Redesigning a minibinder against the glutamate mutase S-chain

A tryptophan near the start of a helix is the landmark of this site on the glutamate mutase S-chain from Streptomyces venezuelae. Nonpolar side chains follow it along the helix, with glutamates at the far end and loops and a strand alongside. Every structure and change in binding described here comes from calculation, with nothing measured at the bench.

Target sequence: MTPSARPQPLRSPEPSRRVLLTTGSSDAHTWNLVHLQLFLEEHGHSVLNLGPCVPEQLLVDTARMTSPDLVVLSSVNGHGHQDGLRAARALRADRKTRTVPMVIGGLLGISPEGAETRTAELLDAGYDEVYADGTPPTALLRRLAGLGGACTGRAAA

Starting minibinder, 89 residues: NKKSKKSKRIRRILEKELELIENFFKYNDLSEKEIKEARKEMKDGLEYMLKEMGVSKKEIDKALKIYDKMFDLAKKGKFDEAREFLKKQ

Folding the sequences together gives this model.
């Protein structure tokens, strides 16, 4: 017995994912995190938001305890490259979180010079994607839809 | 009622902001100077976000006053009081 033909707000075939959302240890901004959280929740995903100024060990401890499908680091203070390297190295060093999918975006450096080097370093440190400044948040939806336990080596576009 | 929809969105934003303020104080042992600097960046960012949403100046000012009260309560460790204050807004 079928009660209603009304479309669901969520896409039925897209699984709900668990996202651990964080920023860099030096970044006190919250607006980017609130924006992303609301966006992801509106698209059916579960978000645990660590907020601003996240110490690397807290990130690792939380990822260890909650086993997220994706770690998202969003930073807008211009120091996301340095903070992102430390975060990735910490997650990679812990046996339980070593393979967690990770992406990073935002204002990662203060100068356009060196952007290719910063991206390469972040990918080497273990990020699966590095999003350029201004990348729309729908890129996260595509990443989340592509999760299936497979490792991806795609470079950030 | 479009006024009601925008007010509900602002409330959701403030609820998330309070959660992040709570996390900020839980994770860190900060000097008064560090707290003041972080508060300014958080508040400026909230104002920026509300402006980008097209929220009127009056509603932005109201939201920033609510933010200040929540932050003051959270700074004193009164997180349950901050949540109750927000519910009454």
């Amino acid at each position: 017995m079928t009660p209603s033909a009304r479309p669901q707000p969520l896409r039925s075939p897209e699984p709900s994912r668990r996202v651990l959302l964080t920023t860099g240890s030096s970044d006190a901004h919250t607006w980017n995190l609130v924006h992303l959280q609301l966006f992801l929740e509106e698209h059916g995903h579960s978000v645990l938001n660590l907020g601003p100024c996240v110490p690397e060990q807290l990130l690792v401890d939380t990822a260890r305890m909650t086993s997220p499908d994706l770690v998202v680091l969003s930073s807008v203070n211009g120091h996301g490259h340095q903070d992102g390297l430390r975060a990735a190295r910490a997650l990679r060093a812990d046996r339980k979180t070593r393979t967690v999918p990770m992406v990073i975006g935002g204002l990662l450096g203060i100068s356009p010079e060196g952007a290719e080097t910063r991206t390469a370093e972040l990918l080497d440190a273990g990020y699966d994607e590095v999003y350029a400044d201004g990348t729309p948040p729908t890129a996260l939806l595509r990443r989340l839809a592509g999760l299936g336990g497979a490792c991806t080596g795609r470079a950030a576009a | 009622n479009k006024k009601s929809k925008k007010s509900k969105r602002i409330r959701r934003i403030l609820e998330k902001e309070l959660e992040l303020i709570e996390n900020f104080f839980k994770y860190n042992d900060l000097s008064e100077k560090e707290i003041k600097e972080a508060r300014k960046e958080m508040k400026d960012g909230l104002e920026y976000m509300l402006k980008e949403m097209g929220v009127s100046k009056k509603e932005i000012d109201k939201a920033l006053k609510i933010y200040d009260k929540m932050f003051d309560l959270a700074k004193k460790g009164k997180f349950d009081e901050a949540r109750e204050f927000l519910k009454k807004q």

The binder's first helix runs from the target's E42 past V34 and T30 to the loop around P52. Its second helix faces the target's H29, T30 and W31. A script picks the substitutions, and each candidate is built from and compared with the incumbent, the best design so far.

The first candidate carries M49L and E52M in the binder's second helix. M49 rests against target W31 and V34, while E52 has no consistent contact. Predicted affinity decreases. L49 meets target H35 instead, and M52 only grazes that histidine. Branched leucine may be unable to follow methionine's path between the tryptophan and valine.

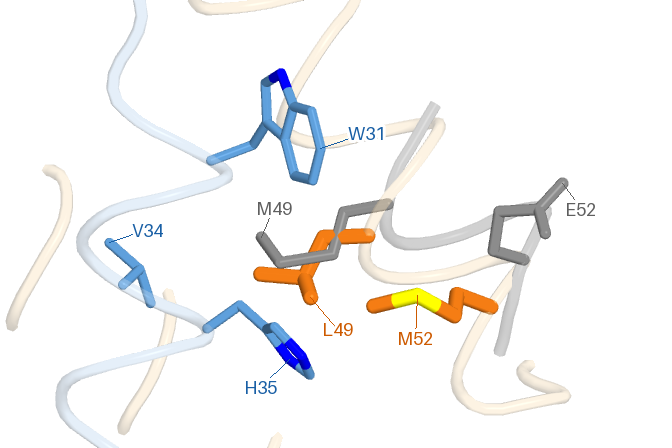
M49L and E52M beside target W31, V34 and H35, with old side chains in gray, new ones in orange and target residues in blue. Each close-up shows one of several predicted models, with close polar atoms joined by dashes; the text follows the consensus of the predictions, so the two can differ.

Next come R9L and N23G in the first helix. Binder R9 lies against target L38 and forms a salt bridge with target E42, and N23 hydrogen-bonds to the backbone of target N49. The modelled interface deteriorates. Neither replacement keeps a regular contact, and binder R12 also loses its bridge to E42. The missing polar links are a likely cause, and glycine may loosen the helix too.

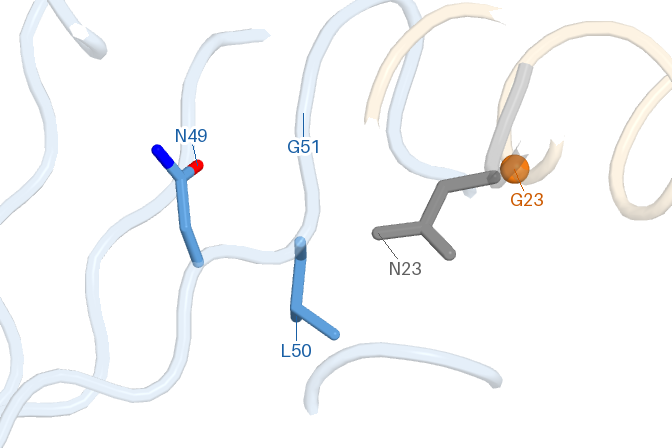
N23G beside target N49, L50 and G51.

Another candidate combines E17N, L20N and M49V. Binder E17 hydrogen-bonds to target T30 and touches V34, L20 nestles among target T30, L33, N49 and G51, and M49 covers W31 and V34. This is a far poorer predicted binder, with no reliable placement on the target. A polar amide in leucine's snug seat is a plausible cause, although both other side chains are shortened as well.

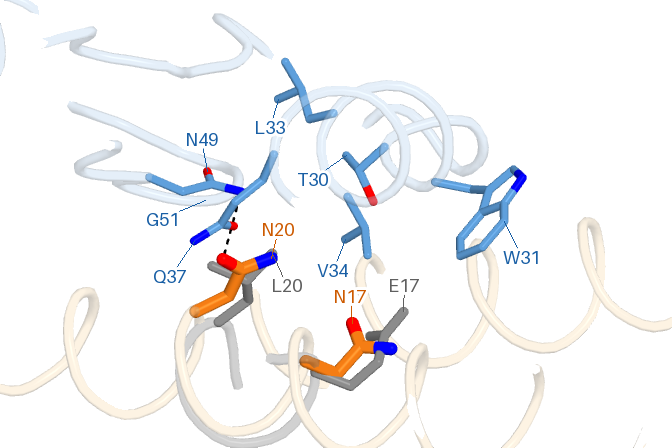
L20N and E17N with target T30, W31, L33, V34, Q37, N49 and G51.

L20S, N28Y and E41Y alter that same seated leucine, a binder loop residue that brushes target C53 and P55, and the binder glutamate lying against target H29. The calculation strongly disfavors the set and cannot settle on a bound arrangement. Serine would leave much of the leucine's space empty, but the added tyrosines could also be hard to accommodate.

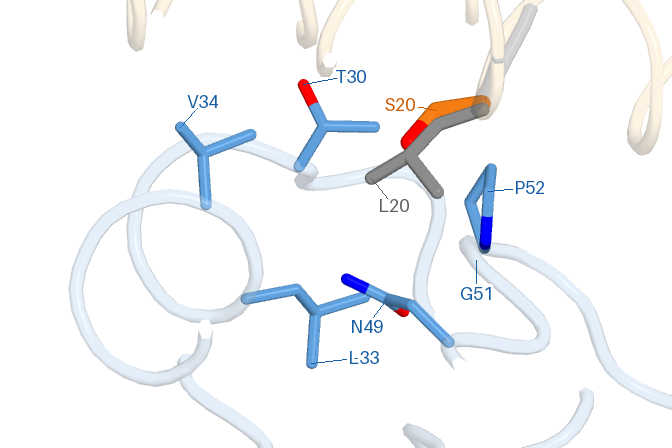
L20S, with the variant laid onto the earlier design's pose, among target T30, L33, V34, N49, G51 and P52.

The following candidate has K16R, Y27F and E41D. Binder K16 stretches over target V34, Q37 and L38 to a salt bridge with the target's E41. Binder Y27 leans on target L58, and the binder's own E41 on H29. Predicted affinity decreases sharply, and the docking becomes uncertain. Each exchange is conservative, yet a broader charged tip, a missing hydroxyl or a shorter reach might matter. No contacts are available to distinguish them.

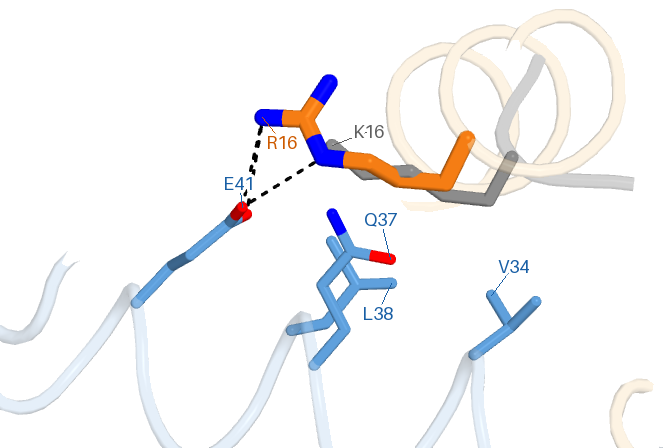
K16R near target V34, Q37, L38 and E41.

G45V and M49V both lie opposite target W31, which binder G45 skims and M49 contacts along with V34. The pair is computed to be highly unfavorable, leaving no dependable model of the complex. Valine could crowd the tryptophan at position 45 and fall short of it at 49, and its early branching suits helices poorly. All the replacements of M49 so far are consistent with a need for a long, flexible chain.

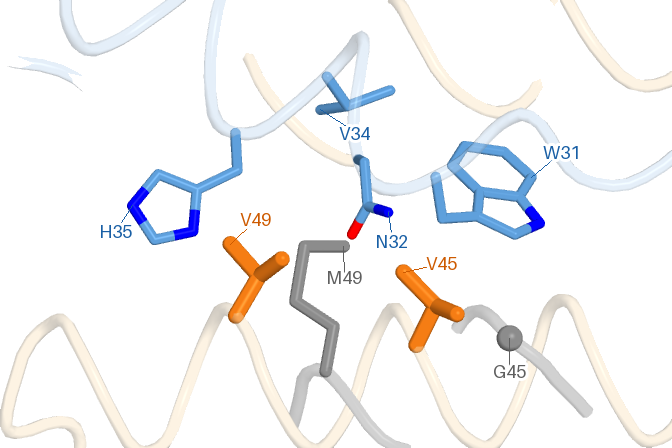
M49V and G45V facing target W31, N32, V34 and H35.

In the candidate with R12K and M42L, the outgoing arginine touches target L38 and pairs with target E42, while the methionine lies on target T30 and P52. The modelled interface deteriorates greatly, and the binder's position is unresolved. Charge and nonpolar character are preserved, so shape may be the issue: lysine lacks arginine's spread of hydrogen-bond donors, and leucine is shorter and less pliable than methionine.

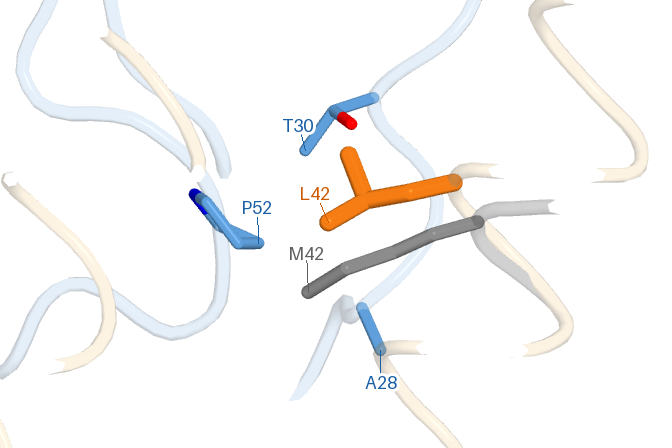
M42L near target A28, T30 and P52.

I13E and F24A change nonpolar residues of the binder's first helix. I13 contacts target V34, and F24 covers target P52 and C53. The result is a much poorer predicted binder that finds no convincing fit. A charge against valine and the removal of an aromatic ring from proline could each be costly, and their effects cannot be separated here.

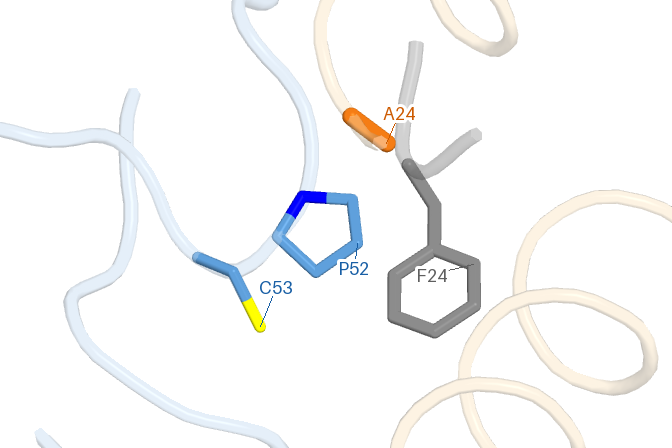
F24A opposite target P52 and C53.

R9K and E17D retain the charges of the binder arginine that meets target L38 and E42 and the glutamate that meets target T30 and V34. Predicted affinity decreases steeply, with no trustworthy bound structure. Aspartate, like the asparagine tried earlier, may be too short to reach T30, and lysine may not reproduce the arginine's pairing.

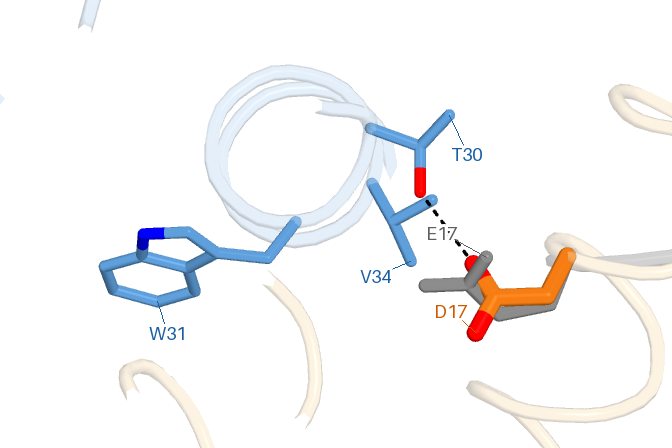
E17D with target T30, W31 and V34.

A38F and E41S sit in the binder's second helix, where A38 is only just in touch with target A28 and E41 rests on target H29. The calculation heavily disfavors them. F38 reaches target P52, and S41 touches A28 and H29 and hydrogen-bonds to the histidine. However, binder F24 loses P52 and L20 loses L33. The new ring appears to compete with F24, gaining a contact at the expense of established packing.

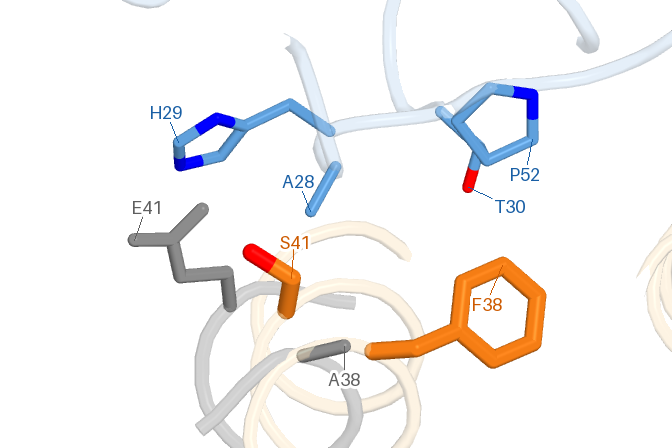
E41S and A38F around target A28, H29, T30 and P52.

R9L returns, now with M70I. Binder R9 contacts target L38 and E42, while M70, in the third helix, has no regular target partner. This candidate is a poorer predicted binder. L9 hardly reaches L38, and I70 stays out of the interface. Both candidates containing R9L give up its salt bridge and fare worse, which suggests that the arginine is useful.

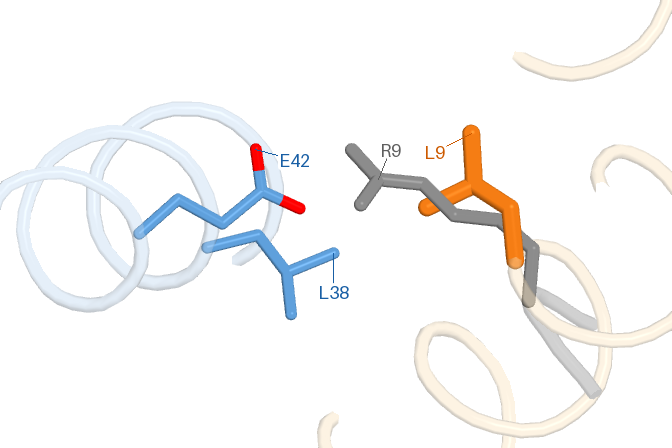
R9L near target L38 and E42.

K16V and E41Q each remove a binder charge. The lysine spans target V34, Q37 and L38 and pairs with the target's E41, and the glutamate lies beside target H29. The modelled interface improves, and this candidate becomes the incumbent. V16 keeps V34 and Q37, and Q41 keeps H29, although the lysine's salt bridge goes, as does that between binder R12 and target E42. Compact valine may suit this partly nonpolar patch, or a neutral amide may suit the histidine. The contacts alone do not explain the gain.

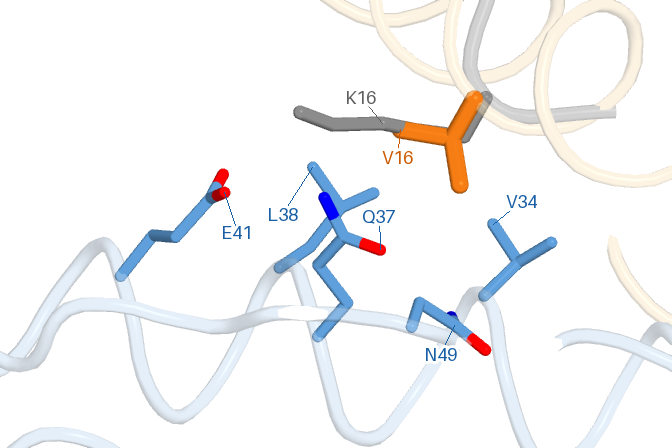
K16V among target V34, Q37, L38, E41 and N49.

On this background come E19M, Q41R and Y48T. Binder E19 brushes target Q37, Q41 touches H29, and Y48 lies against W31. The combination is computed to be unfavorable. M19 and R41 keep much the same contacts as their predecessors, but T48 no longer holds the tryptophan. Losing that aromatic pairing is the most visible explanation, though the new charge near H29 could contribute.

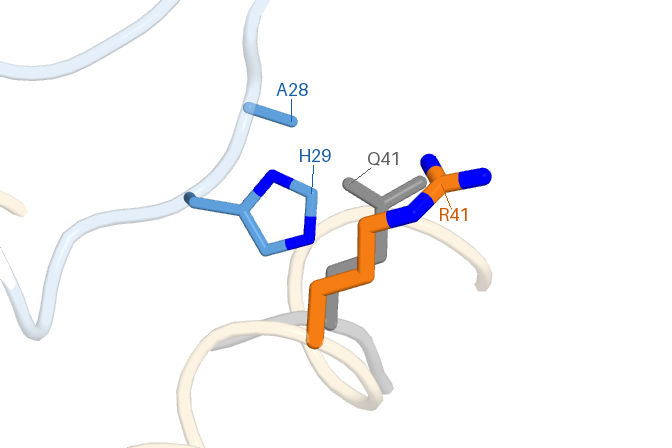
Q41R beside target A28 and H29.

Y27R, Q41A and G45R replace the binder residues that meet target L58, meet H29 and skim W31, respectively. Predicted affinity decreases by a wide margin. The binder shifts, with R27 still on L58, A41 on target A28 and M49 picking up H35. R45 hydrogen-bonds to target T30 and presses on T30 and V34, while binder E17 loses both of these partners and L20 loses T30. A long side chain in place of glycine seems to displace the first helix from its contacts.

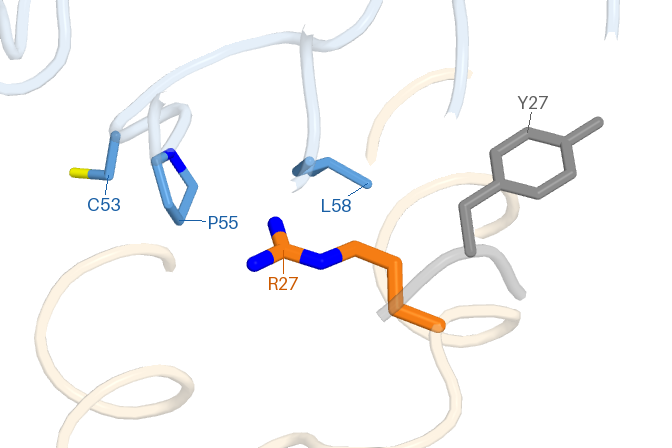
Y27R near target C53, P55 and L58, with the old binder laid onto the new pose.

Y27N is tried with E52M and M70I. Binder Y27 touches target L58, and neither E52 nor M70 has a lasting contact. The candidate is favored by the calculation and takes over as incumbent. N27 retains L58 and adds a hydrogen bond to the backbone of target L50, while binder E17 loses its contact with V34. M52 and I70 remain uninvolved, and both appeared earlier in disfavored candidates. The small amide's backbone bond is therefore the likeliest source of the gain, though it is not tested alone.

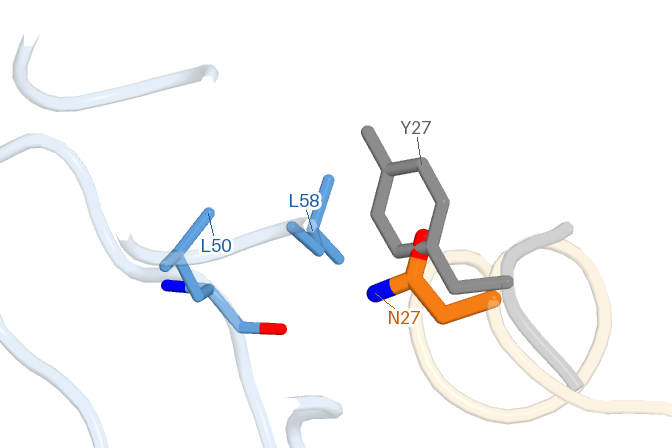
Y27N beside target L50 and L58.

L20F and A38K enlarge the binder leucine seated among target T30, L33, N49 and G51 and the alanine at the edge of target A28. The modelled interface deteriorates severely, and no credible binding position emerges. With the asparagine and serine results, this suggests that position 20 needs a nonpolar group of about leucine's size. Lysine may also crowd position 38, as phenylalanine seemed to.

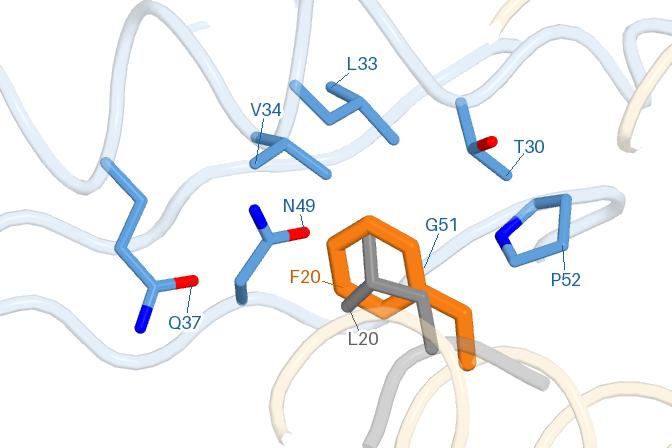
L20F among target T30, L33, V34, Q37, N49, G51 and P52.

I13Y, N28S and Q41D follow. Binder I13 touches target V34, N28 now hydrogen-bonds to the backbone of target C53, and Q41 lies on H29. This is a considerably poorer predicted binder. Y13 reaches both V34 and L38 and D41 stays on H29, but S28 loses the hydrogen bond. Binder N27 leaves L58 and gains a bond to the backbone of P52, while M49 slides from V34 to H35. The bulky tyrosine and shortened polar residues may together unsettle the fit.

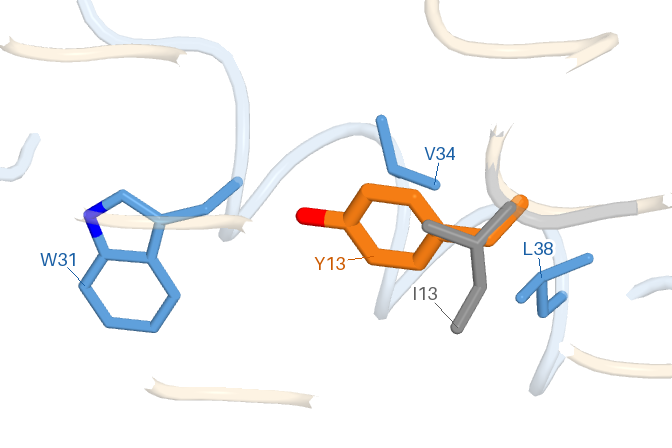
I13Y facing target W31, V34 and L38.

The best design overall is thus the incumbent carrying K16V, Y27N, E41Q, E52M and M70I. It is a far better predicted binder than the starting design, and its interface is modelled with confidence.

Final sequence: NKKSKKSKRIRRILEVELELIENFFKNNDLSEKEIKEARKQMKDGLEYMLKMMGVSKKEIDKALKIYDKIFDLAKKGKFDEAREFLKKQ

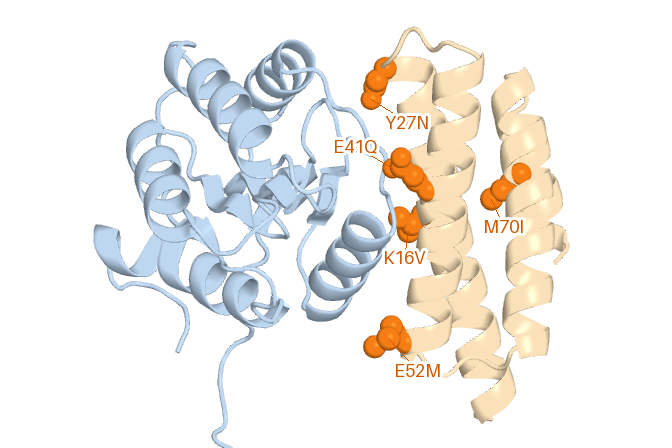
The whole final complex, with the target in pale blue, the binder in pale orange and side chains that differ from the start as orange spheres.

For this target, the predictions favor a closely fitted, mostly nonpolar center on the binder: L20 among target T30, L33, N49 and G51, F24 on P52 and C53, and compact I13 and V16 over V34. From the second helix, they favor an aromatic Y48 on target W31, flexible M42 and M49 on T30 and V34, and neutral Q41 beside H29.

Around that center, the calculations prefer polar side chains of the right reach. Binder E17 hydrogen-bonds to target T30, and N23, N27 and N28 bond to the backbone of target N49, L50 and C53. Binder R9 and R12 end up paired with target E42 and E41, respectively.

The predictions argue against bulk at binder positions 38 and 45, resizing L20, shortening E17 or M49, and giving up the arginines. Even conservative exchanges fare badly in combination, and added contacts do not compensate when established ones are displaced. Because substitutions always come in groups, each preference at a single position remains an inference.